The target is methylated-DNA--[protein]-cysteine S-methyltransferase from Ferrimicrobium sp.

Target sequence: MSISPTARFHRMTIESPLGPITLVGDEKHLHAIHLIEPTSLDALSTSPSRPLSQAVEQLGAYFAGTSMDFDLDLLAQGTSFQHQVWDALGTIPFGTTTNYGSIAAMIGRPRAVRAVGLAIGANPLPIVVPCHRVIGANGSLTGYASGLEHKRFLLDHEQRVLHDHRSPRERPAH

Starting design, a minibinder: LPEYEKAYAGSYPRLILDYFDDLSPEEVADILREVERKYGVKLGVSPSSYEELREIVEKAFEDPEAGIQFFYRFTDVAAEQ

A structure prediction model produced every structure, contact and binding outcome described here; none was measured in the laboratory.

## Round 1: S11R

The edit S11R outperformed the starting design in silico and became the working design. Position 11 lies in the binder's first helix, where Ser11 had made no steady contact with the target. Arg11 reached the target's backbone, forming hydrogen bonds at Gly121 and Asn123, and its side chain also lay against the target's Ala145. A long, polar, charged side chain probably suited this spot because it could span a gap that serine could not. The exchange had costs: the binder's Tyr8 lost its contact with the target's Ala32, and the salt bridge from the binder's Asp22 to the target's Arg114 disappeared, while the backbone of the binder's Asp21 gained a hydrogen bond to Arg114.

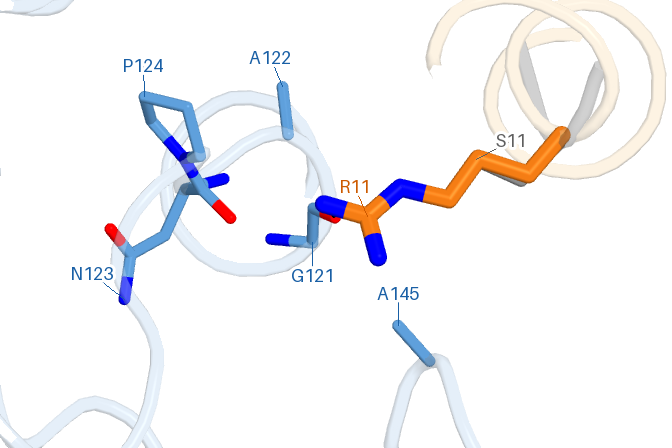
Close-up of S11R, with the old side chain in gray, the new one in orange and the target's residues, Gly121, Ala122, Asn123, Pro124 and Ala145, in blue. In every panel, a dashed line is a polar contact in that particular model; some don't hold up in repeat predictions, and the text doesn't count them.

## Round 2: Y8F + E55K + Q69F

Y8F + E55K + Q69F was predicted to bind far more weakly than the working design, which stayed as it was. In the first helix, Tyr8 had touched the target's His34 and Pro124 and formed hydrogen bonds to the backbone of the target's Ala122 and Asn123. Phe8 kept only the contact with His34, as expected of a side chain without a hydroxyl. Positions 55 and 69, in the third and fourth helices, had no steady target contact before or after. Contacts made by the binder's Glu3, Ala7 and Tyr19 were lost as well. With three edits made together, the large drop could not be assigned to any one of them.

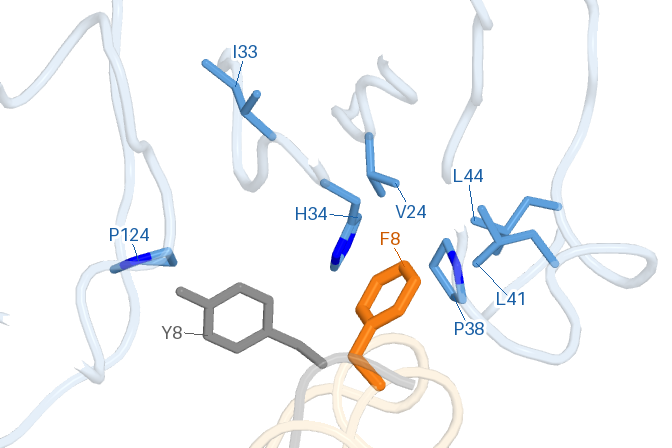
Close-up of Y8F, shown with the target's Val24, Ile33, His34, Pro38, Leu41, Leu44 and Pro124.

## Round 3: R11K + D22K + A79I

Predicted affinity was lower for R11K + D22K + A79I, and the working design was kept. Lys11 still formed a hydrogen bond to the target's backbone, but at Ala122 instead of Gly121 and Asn123, and it no longer touched Ala145. In the loop after the first helix, residue 22 made only marginal contact with the target's Arg114 both as aspartate and as lysine. Placing a positive charge near that arginine may have been unfavorable. Near the end of the fourth helix, Ile79 kept Ala79's contact with the target's Phe81 and added one with Ala115, but the backbone hydrogen bond from residue 79 to Arg109 was gone. The three effects could not be separated.

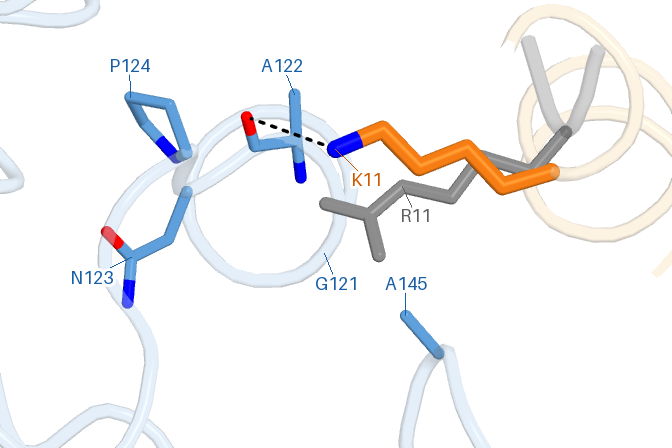
Close-up of R11K, shown with the target's Gly121, Ala122, Asn123, Pro124 and Ala145.

## Round 4: E3Q + Y19H + F74M

E3Q + Y19H + F74M underperformed the working design in silico by a wide margin and was not carried forward. Before the edits, Glu3 in the first helix touched the target's Thr6. Tyr19, in the same helix, lay against the target's Arg114, Ala115 and Leu118, and its backbone formed a hydrogen bond to Arg114. Phe74, in the fourth helix, rested on Leu118. The model could not place the edited binder reliably, so no new contacts can be described. Two of the edits removed large aromatic side chains from the area around Leu118, which may have weakened the nonpolar contact there, although the round did not show which edit mattered.

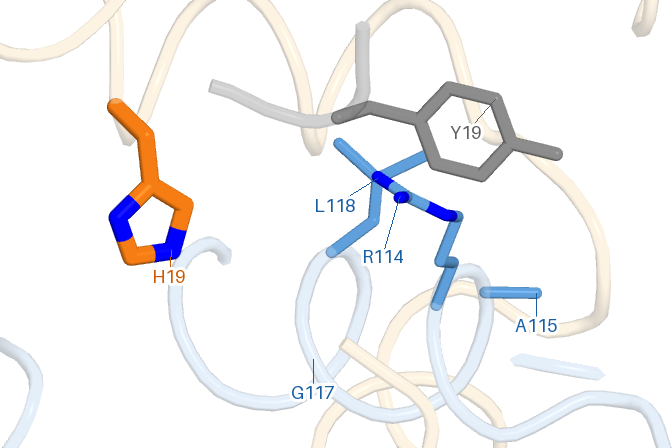
Close-up of Y19H, with the variant laid onto the earlier design's pose and the target's Arg114, Ala115, Gly117 and Leu118 drawn.

## Round 5: Y8F + F71L + A79G

The combination Y8F + F71L + A79G was predicted to diminish binding greatly, so the working design did not change. Tyr8 had contributed its contacts with the target's His34 and Pro124 and its hydrogen bonds to the backbone of Ala122 and Asn123. Phe71, in the fourth helix, had lain against the target's Leu118 and Ala122. Ala79 had touched Phe81, and its backbone had bonded to Arg109. The variant's position on the target was too uncertain to show which of these survived. All three replacements were smaller than the originals, so lost contact area is a plausible cause, but the edits were not tested apart here.

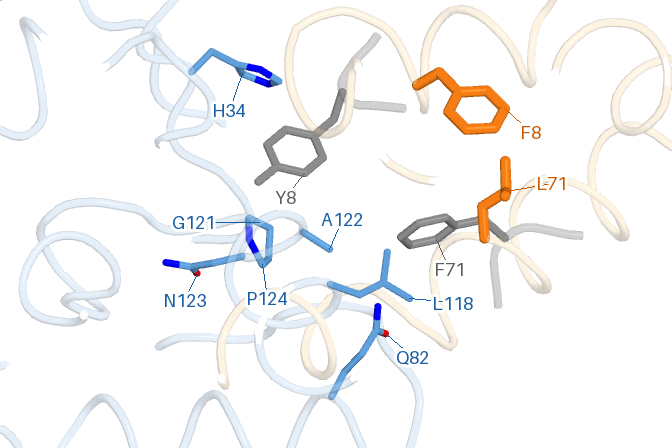
Close-up of Y8F and F71L, with the variant laid onto the earlier design's pose and the target's His34, Gln82, Leu118, Gly121, Ala122, Asn123 and Pro124 drawn.

## Round 6: Y19F

Y19F, made alone, was predicted to bind far more weakly, and the working design retained Tyr19. The edit removed only a hydroxyl group and kept the aromatic ring. The recorded contacts of Tyr19 were those of its ring side chain with the target's Arg114, Ala115 and Leu118, together with a hydrogen bond from its backbone to Arg114. None of them clearly depended on the hydroxyl, and the model gave no dependable placement for the variant. The contacts therefore do not explain the size of the loss. What the round did isolate was the position's sensitivity: even a close aromatic substitute was predicted to be costly.

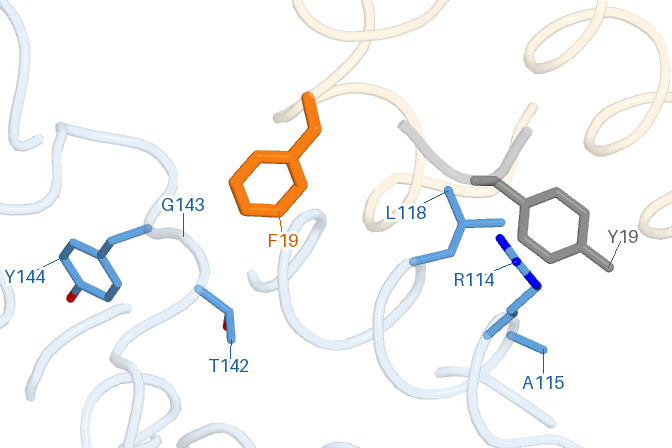
Close-up of Y19F, with the variant laid onto the earlier design's pose and the target's Arg114, Ala115, Leu118, Thr142, Gly143 and Tyr144 drawn.

## Round 7: A7L + Y8D + L15N

A7L + Y8D + L15N, all in the first helix, gave a much lower predicted affinity, and none of the three was kept. Ala7 had touched the target's Leu41, and Leu15 had rested on Gly121 and Ala122. Between them, Tyr8 had combined contacts at His34 and Pro124 with hydrogen bonds to the target's backbone. The edited binder had no trustworthy pose to compare. Exchanging leucine for polar asparagine beside Gly121 and Ala122 probably suited that nonpolar surface poorly, and the charge introduced at position 8 may also have hurt, but the shares of the three edits remain unknown.

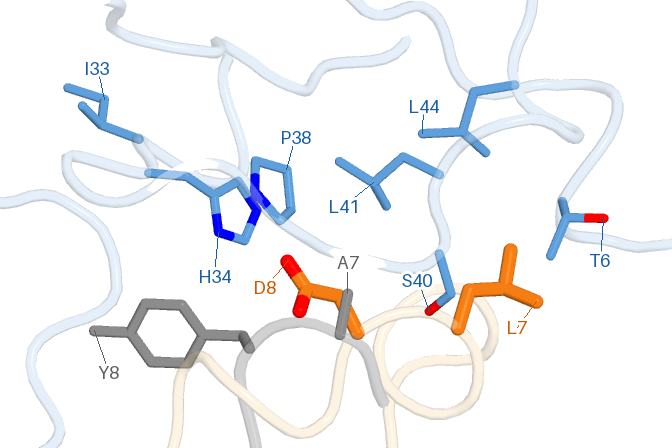
Close-up of Y8D and A7L, with the variant laid onto the earlier design's pose and the target's Thr6, Ile33, His34, Pro38, Ser40, Leu41 and Leu44 drawn.

## Round 8: Y8F + V28A + Y72N

Y8F + V28A + Y72N was predicted to boost binding, and all three edits entered the working design alongside Arg11. Phe8 gave up Tyr8's backbone hydrogen bonds and its contact with Pro124, but lay against the target's Ala32 and His34. Position 28, in the second helix, had no steady target contact in either form. In the fourth helix, Asn72 kept Tyr72's contact with the target's Thr79 and added a hydrogen bond to Gln82, a plausible gain from pairing two polar side chains. Elsewhere, the binder's Tyr12 gained contact with Ala122 and its Thr75 with Phe81, while contacts from Glu3, Leu15 and the backbone of Asp21 were lost. The benefit belonged to the set, not demonstrably to any one member.

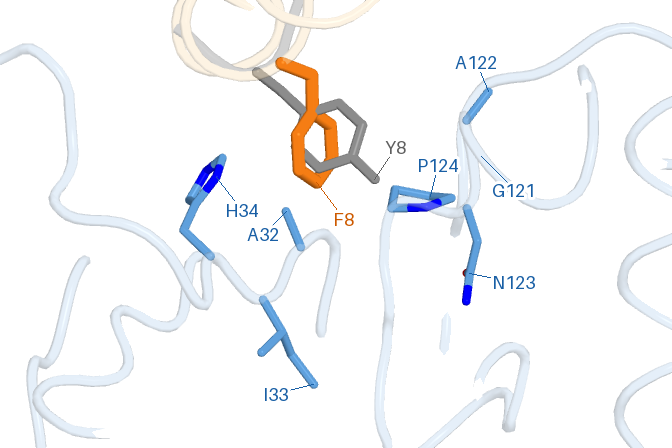
Close-up of Y8F, shown with the target's Ala32, Ile33, His34, Gly121, Ala122, Asn123 and Pro124.

## Round 9: N72H

N72H underperformed in silico, leaving Asn72 in the working design. His72 still touched the target's Thr79 but lost the hydrogen bond to Gln82, which probably accounts for part of the decline. There were changes farther away too. The binder's Phe8, Leu15 and Ala78 gained contacts with the target's Asn123, Ala122 and Ala115, respectively. Against these, Pro2 lost Gln77, Phe71 lost Leu118, and Arg11 lost its hydrogen bond to the backbone of Ala122.

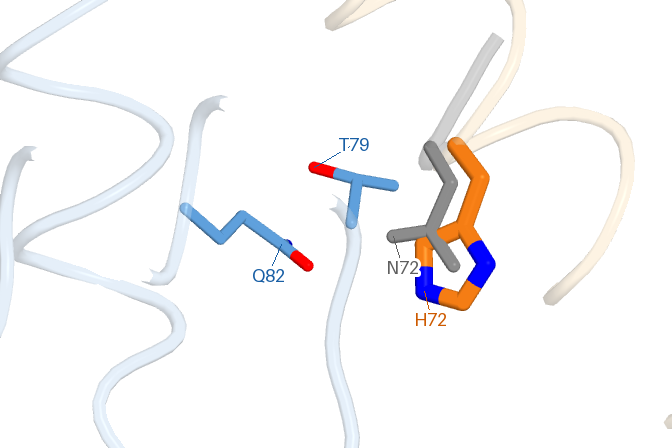
Close-up of N72H, shown with the target's Thr79 and Gln82.

## Round 10: F8V + R11T + Y12Q

With F8V + R11T + Y12Q, predicted affinity was lower, and the working design stood. Phe8 had touched the target's Ala32 and His34; Val8 had no steady contact. Arg11 had both lain against Ala122 and bonded to its backbone, whereas the shorter Thr11 reached nothing consistently. Gln12 kept only a trace of Tyr12's contact with Ala122. Smaller side chains at positions 8 and 11 probably left part of this surface uncovered. The binder's Pro2 and Tyr4 also lost contacts, so the decline cannot be divided among the edits.

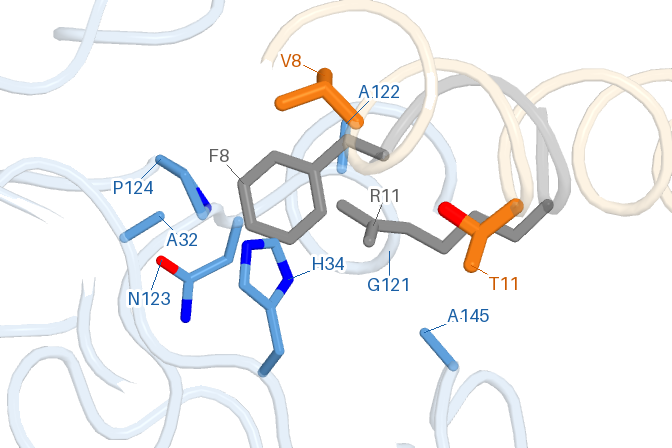
Close-up of F8V and R11T, shown with the target's Ala32, His34, Gly121, Ala122, Asn123, Pro124 and Ala145.

## Round 11: P2F + L23D + T75Y

P2F + L23D + T75Y was predicted to bind much more weakly and was set aside. Pro2, in the loop at the start of the binder, had touched the target's Phe9 and Gln77. Leu23, in the loop after the first helix, had only grazed Arg114. Thr75, in the fourth helix, had lain against Phe81 and Leu118. The model did not settle on a reliable position for the variant. Tyr75 may have been too bulky for a site already filled by threonine, but the other two edits leave that unproven.

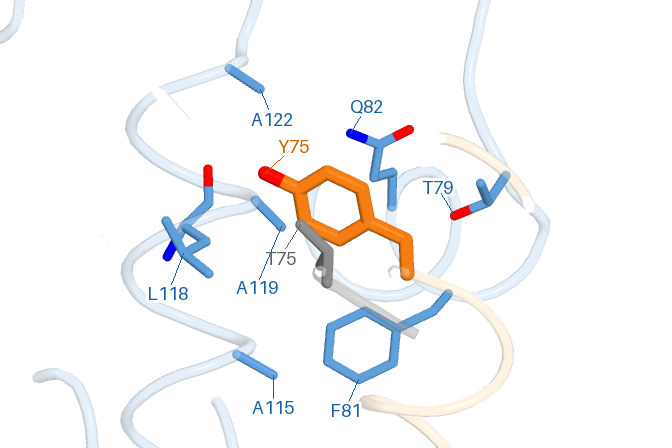
Close-up of T75Y, shown with the target's Thr79, Phe81, Gln82, Ala115, Leu118, Ala119 and Ala122.

## Round 12: F8S

F8S left predicted affinity about the same, and the working design kept Phe8. Ser8 lost the contact with the target's Ala32 and made only slight contact with His34, as its small size would suggest. The binder's Pro2 also lost its contact with Gln77. That so little changed in the prediction suggests that the aromatic ring at position 8 contributed little to this version of the interface.

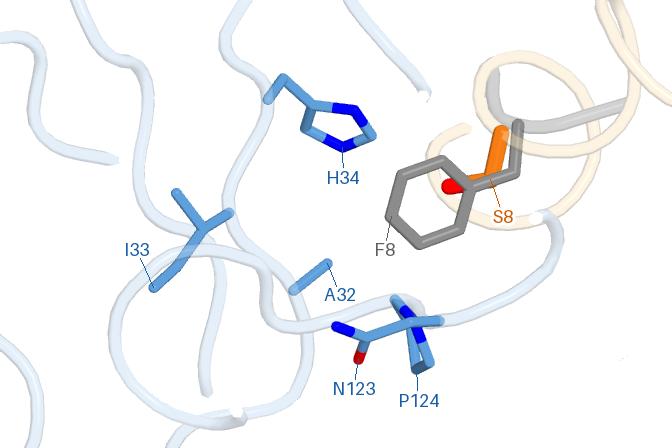
Close-up of F8S, shown with the target's Ala32, Ile33, His34, Asn123 and Pro124.

## Round 13: Y4L

Y4L was predicted to diminish binding severely, and Tyr4 remained in the working design. In the first helix, Tyr4 had lain against the target's Phe9, Val24, His31 and Ala32 and formed a hydrogen bond to His31. Leu4 held none of these contacts. The neighboring Pro2 lost Phe9 and Gln77, and the backbone hydrogen bond from Tyr19 to Arg114 vanished, although Asp22 and Leu23 gained contacts with that arginine. Leucine is nonpolar but lacks an aromatic ring, which probably left it a poor substitute.

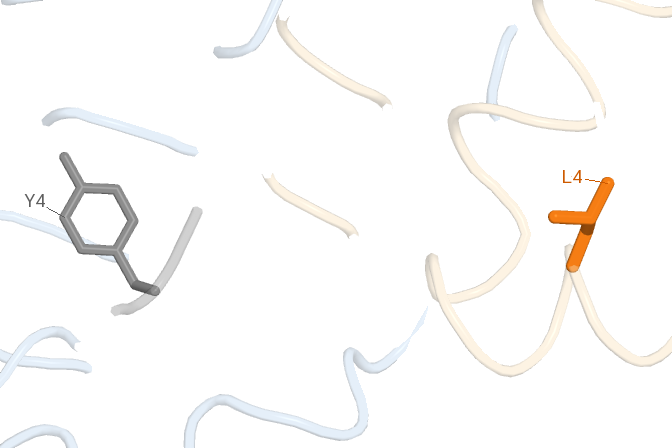
Close-up of Y4L, with the old binder laid onto the new pose; no target residue is close enough to be drawn.

## Round 14: Y4F

Y4F was predicted to bind about as tightly as the working design, which was left unchanged. Phe4 kept all four of Tyr4's side-chain contacts, with the target's Phe9, Val24, His31 and Ala32, and lost only the hydrogen bond to His31. Pro2 again lost Gln77. Set beside the leucine variant, this result suggests that the aromatic ring carried most of the predicted value at position 4, and the hydroxyl little.

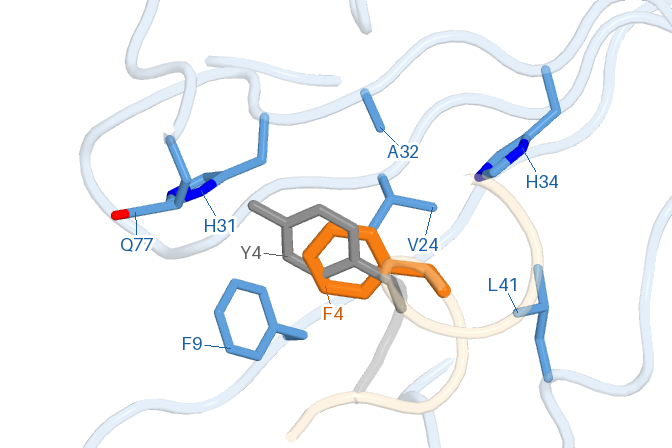
Close-up of Y4F, shown with the target's Phe9, Val24, His31, Ala32, His34, Leu41 and Gln77.

## Round 15: A79P

A79P gave a far lower predicted affinity, so Ala79 was retained. Near the end of the fourth helix, Ala79 had touched the target's Phe81, while its backbone formed a hydrogen bond to Arg109. The variant could not be positioned with confidence. Proline restricts the backbone and fits poorly within most helices, so it probably disturbed a site where the backbone itself met the target.

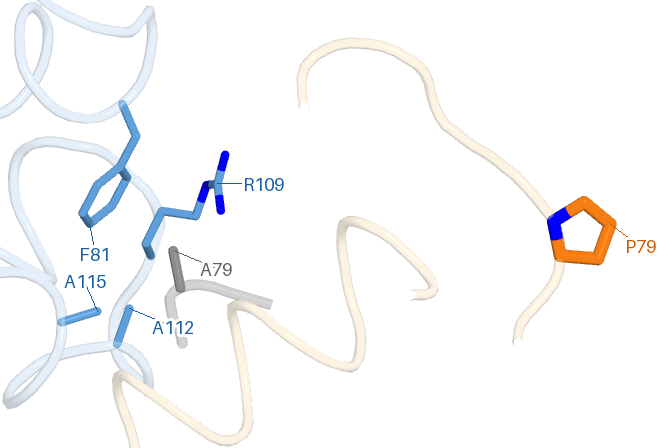
Close-up of A79P, with the variant laid onto the earlier design's pose and the target's Phe81, Arg109, Ala112 and Ala115 drawn.

## Round 16: P2D + D22E + A79M

P2D + D22E + A79M underperformed in silico, and the working design was not altered. Asp2 kept Pro2's contact with the target's Phe9 but lost Gln77. Asp22 had by then regained its salt bridge with Arg114; Glu22, with the same charge but a longer side chain, made only weak contact there. Met79 touched both Phe81 and Arg109, yet the backbone hydrogen bond to Arg109 was lost. Leu15 gained contact with Ala122. The loss of the salt bridge may have contributed, but the edits were not separated.

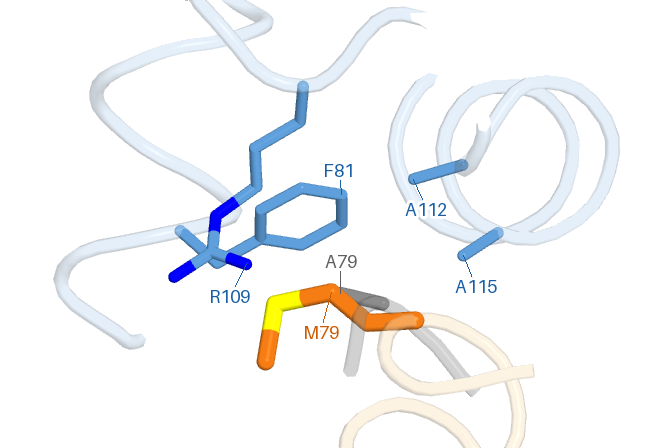
Close-up of A79M, shown with the target's Phe81, Arg109, Ala112 and Ala115.

## Round 17: A78Y

A78Y was predicted to bind far more weakly, and Ala78 was kept. In the fourth helix, Ala78 had only brushed the target's Ala115 and Leu118. Tyr78 made fuller contact with both and also with Arg114, so the edited site gained contacts while the prediction fell. Elsewhere, hydrogen bonds to the target were lost from Arg11's side chain and Tyr19's backbone, as was Tyr12's contact with Ala122. The larger side chain probably forced the rest of the interface to shift.

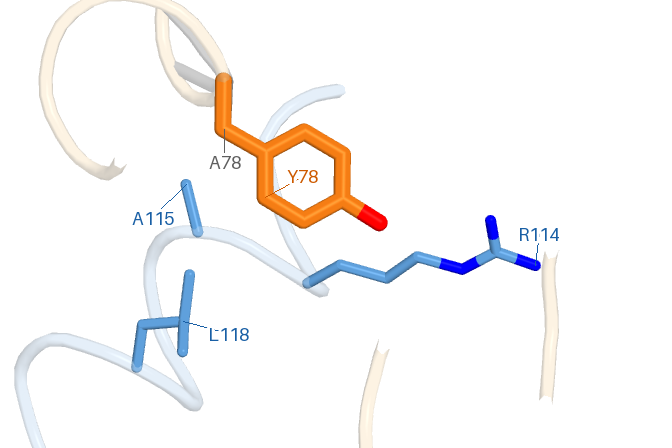
Close-up of A78Y, shown with the target's Arg114, Ala115 and Leu118.

## Round 18: F71L

F71L lowered predicted affinity, and the working design kept Phe71. In the fourth helix, Phe71 had lain against the target's Leu118 and Ala122. Leu71 lost Leu118 and kept only a slight contact with Ala122, probably because it is smaller and lacks the ring. Pro2's contact with Gln77 and Arg11's hydrogen bond to the backbone of Ala122 also disappeared.

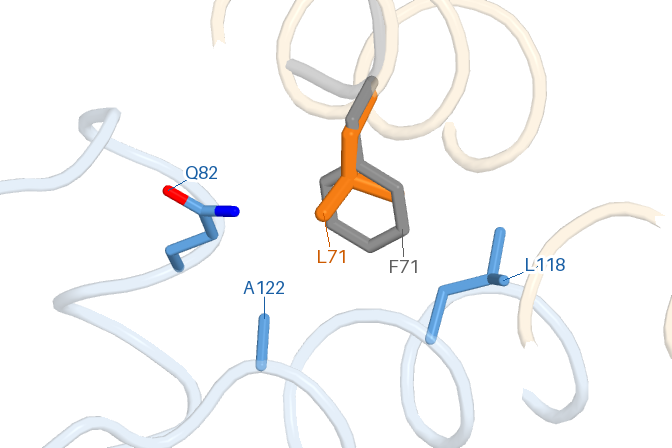
Close-up of F71L, shown with the target's Gln82, Leu118 and Ala122.

## The final design

The best design overall was the one reached in round 8, carrying Y8F + S11R + V28A + Y72N. Its predicted affinity was far higher than that of the starting design.

Final design: LPEYEKAFAGRYPRLILDYFDDLSPEEAADILREVERKYGVKLGVSPSSYEELREIVEKAFEDPEAGIQFFNRFTDVAAEQ

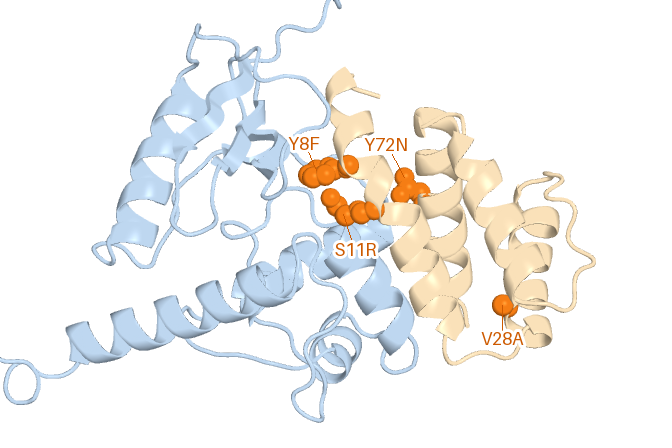
The whole final complex, with the target in pale blue, the binder in pale orange and the side chains that differ from the start as orange spheres.

## What this target wants from a binder

The predictions favor an aromatic residue at binder position 4, against the target's Phe9, Val24, His31 and Ala32; tyrosine and phenylalanine served about equally, and leucine did not. They favor tyrosine at position 19, near Arg114 and Leu118, though the contacts do not show why phenylalanine fell so far short. Phenylalanine is also favored at position 71, against Leu118 and Ala122.

Arginine at position 11 is favored over serine for its reach to the target's backbone around residues 121 to 123; lysine and threonine were tried only within weaker combinations. Asparagine at position 72 is favored over histidine, consistent with its hydrogen bond to Gln82, though its advantage over tyrosine was seen only alongside other edits. Position 8 appears tolerant, since phenylalanine and serine were predicted to perform alike.

The predictions advise against bulk at position 78 and proline at position 79. Other replacements at 79 also appeared only in weaker sets, which makes alanine the safer choice without proving it best. Keeping aspartate at position 22, opposite Arg114, leucine at 15, phenylalanine at 74 and threonine at 75 is reasonable on the same limited grounds, because their replacements were never tested alone. Above all, added contact at one site was not a reliable guide: it helped only when the rest of the predicted interface held.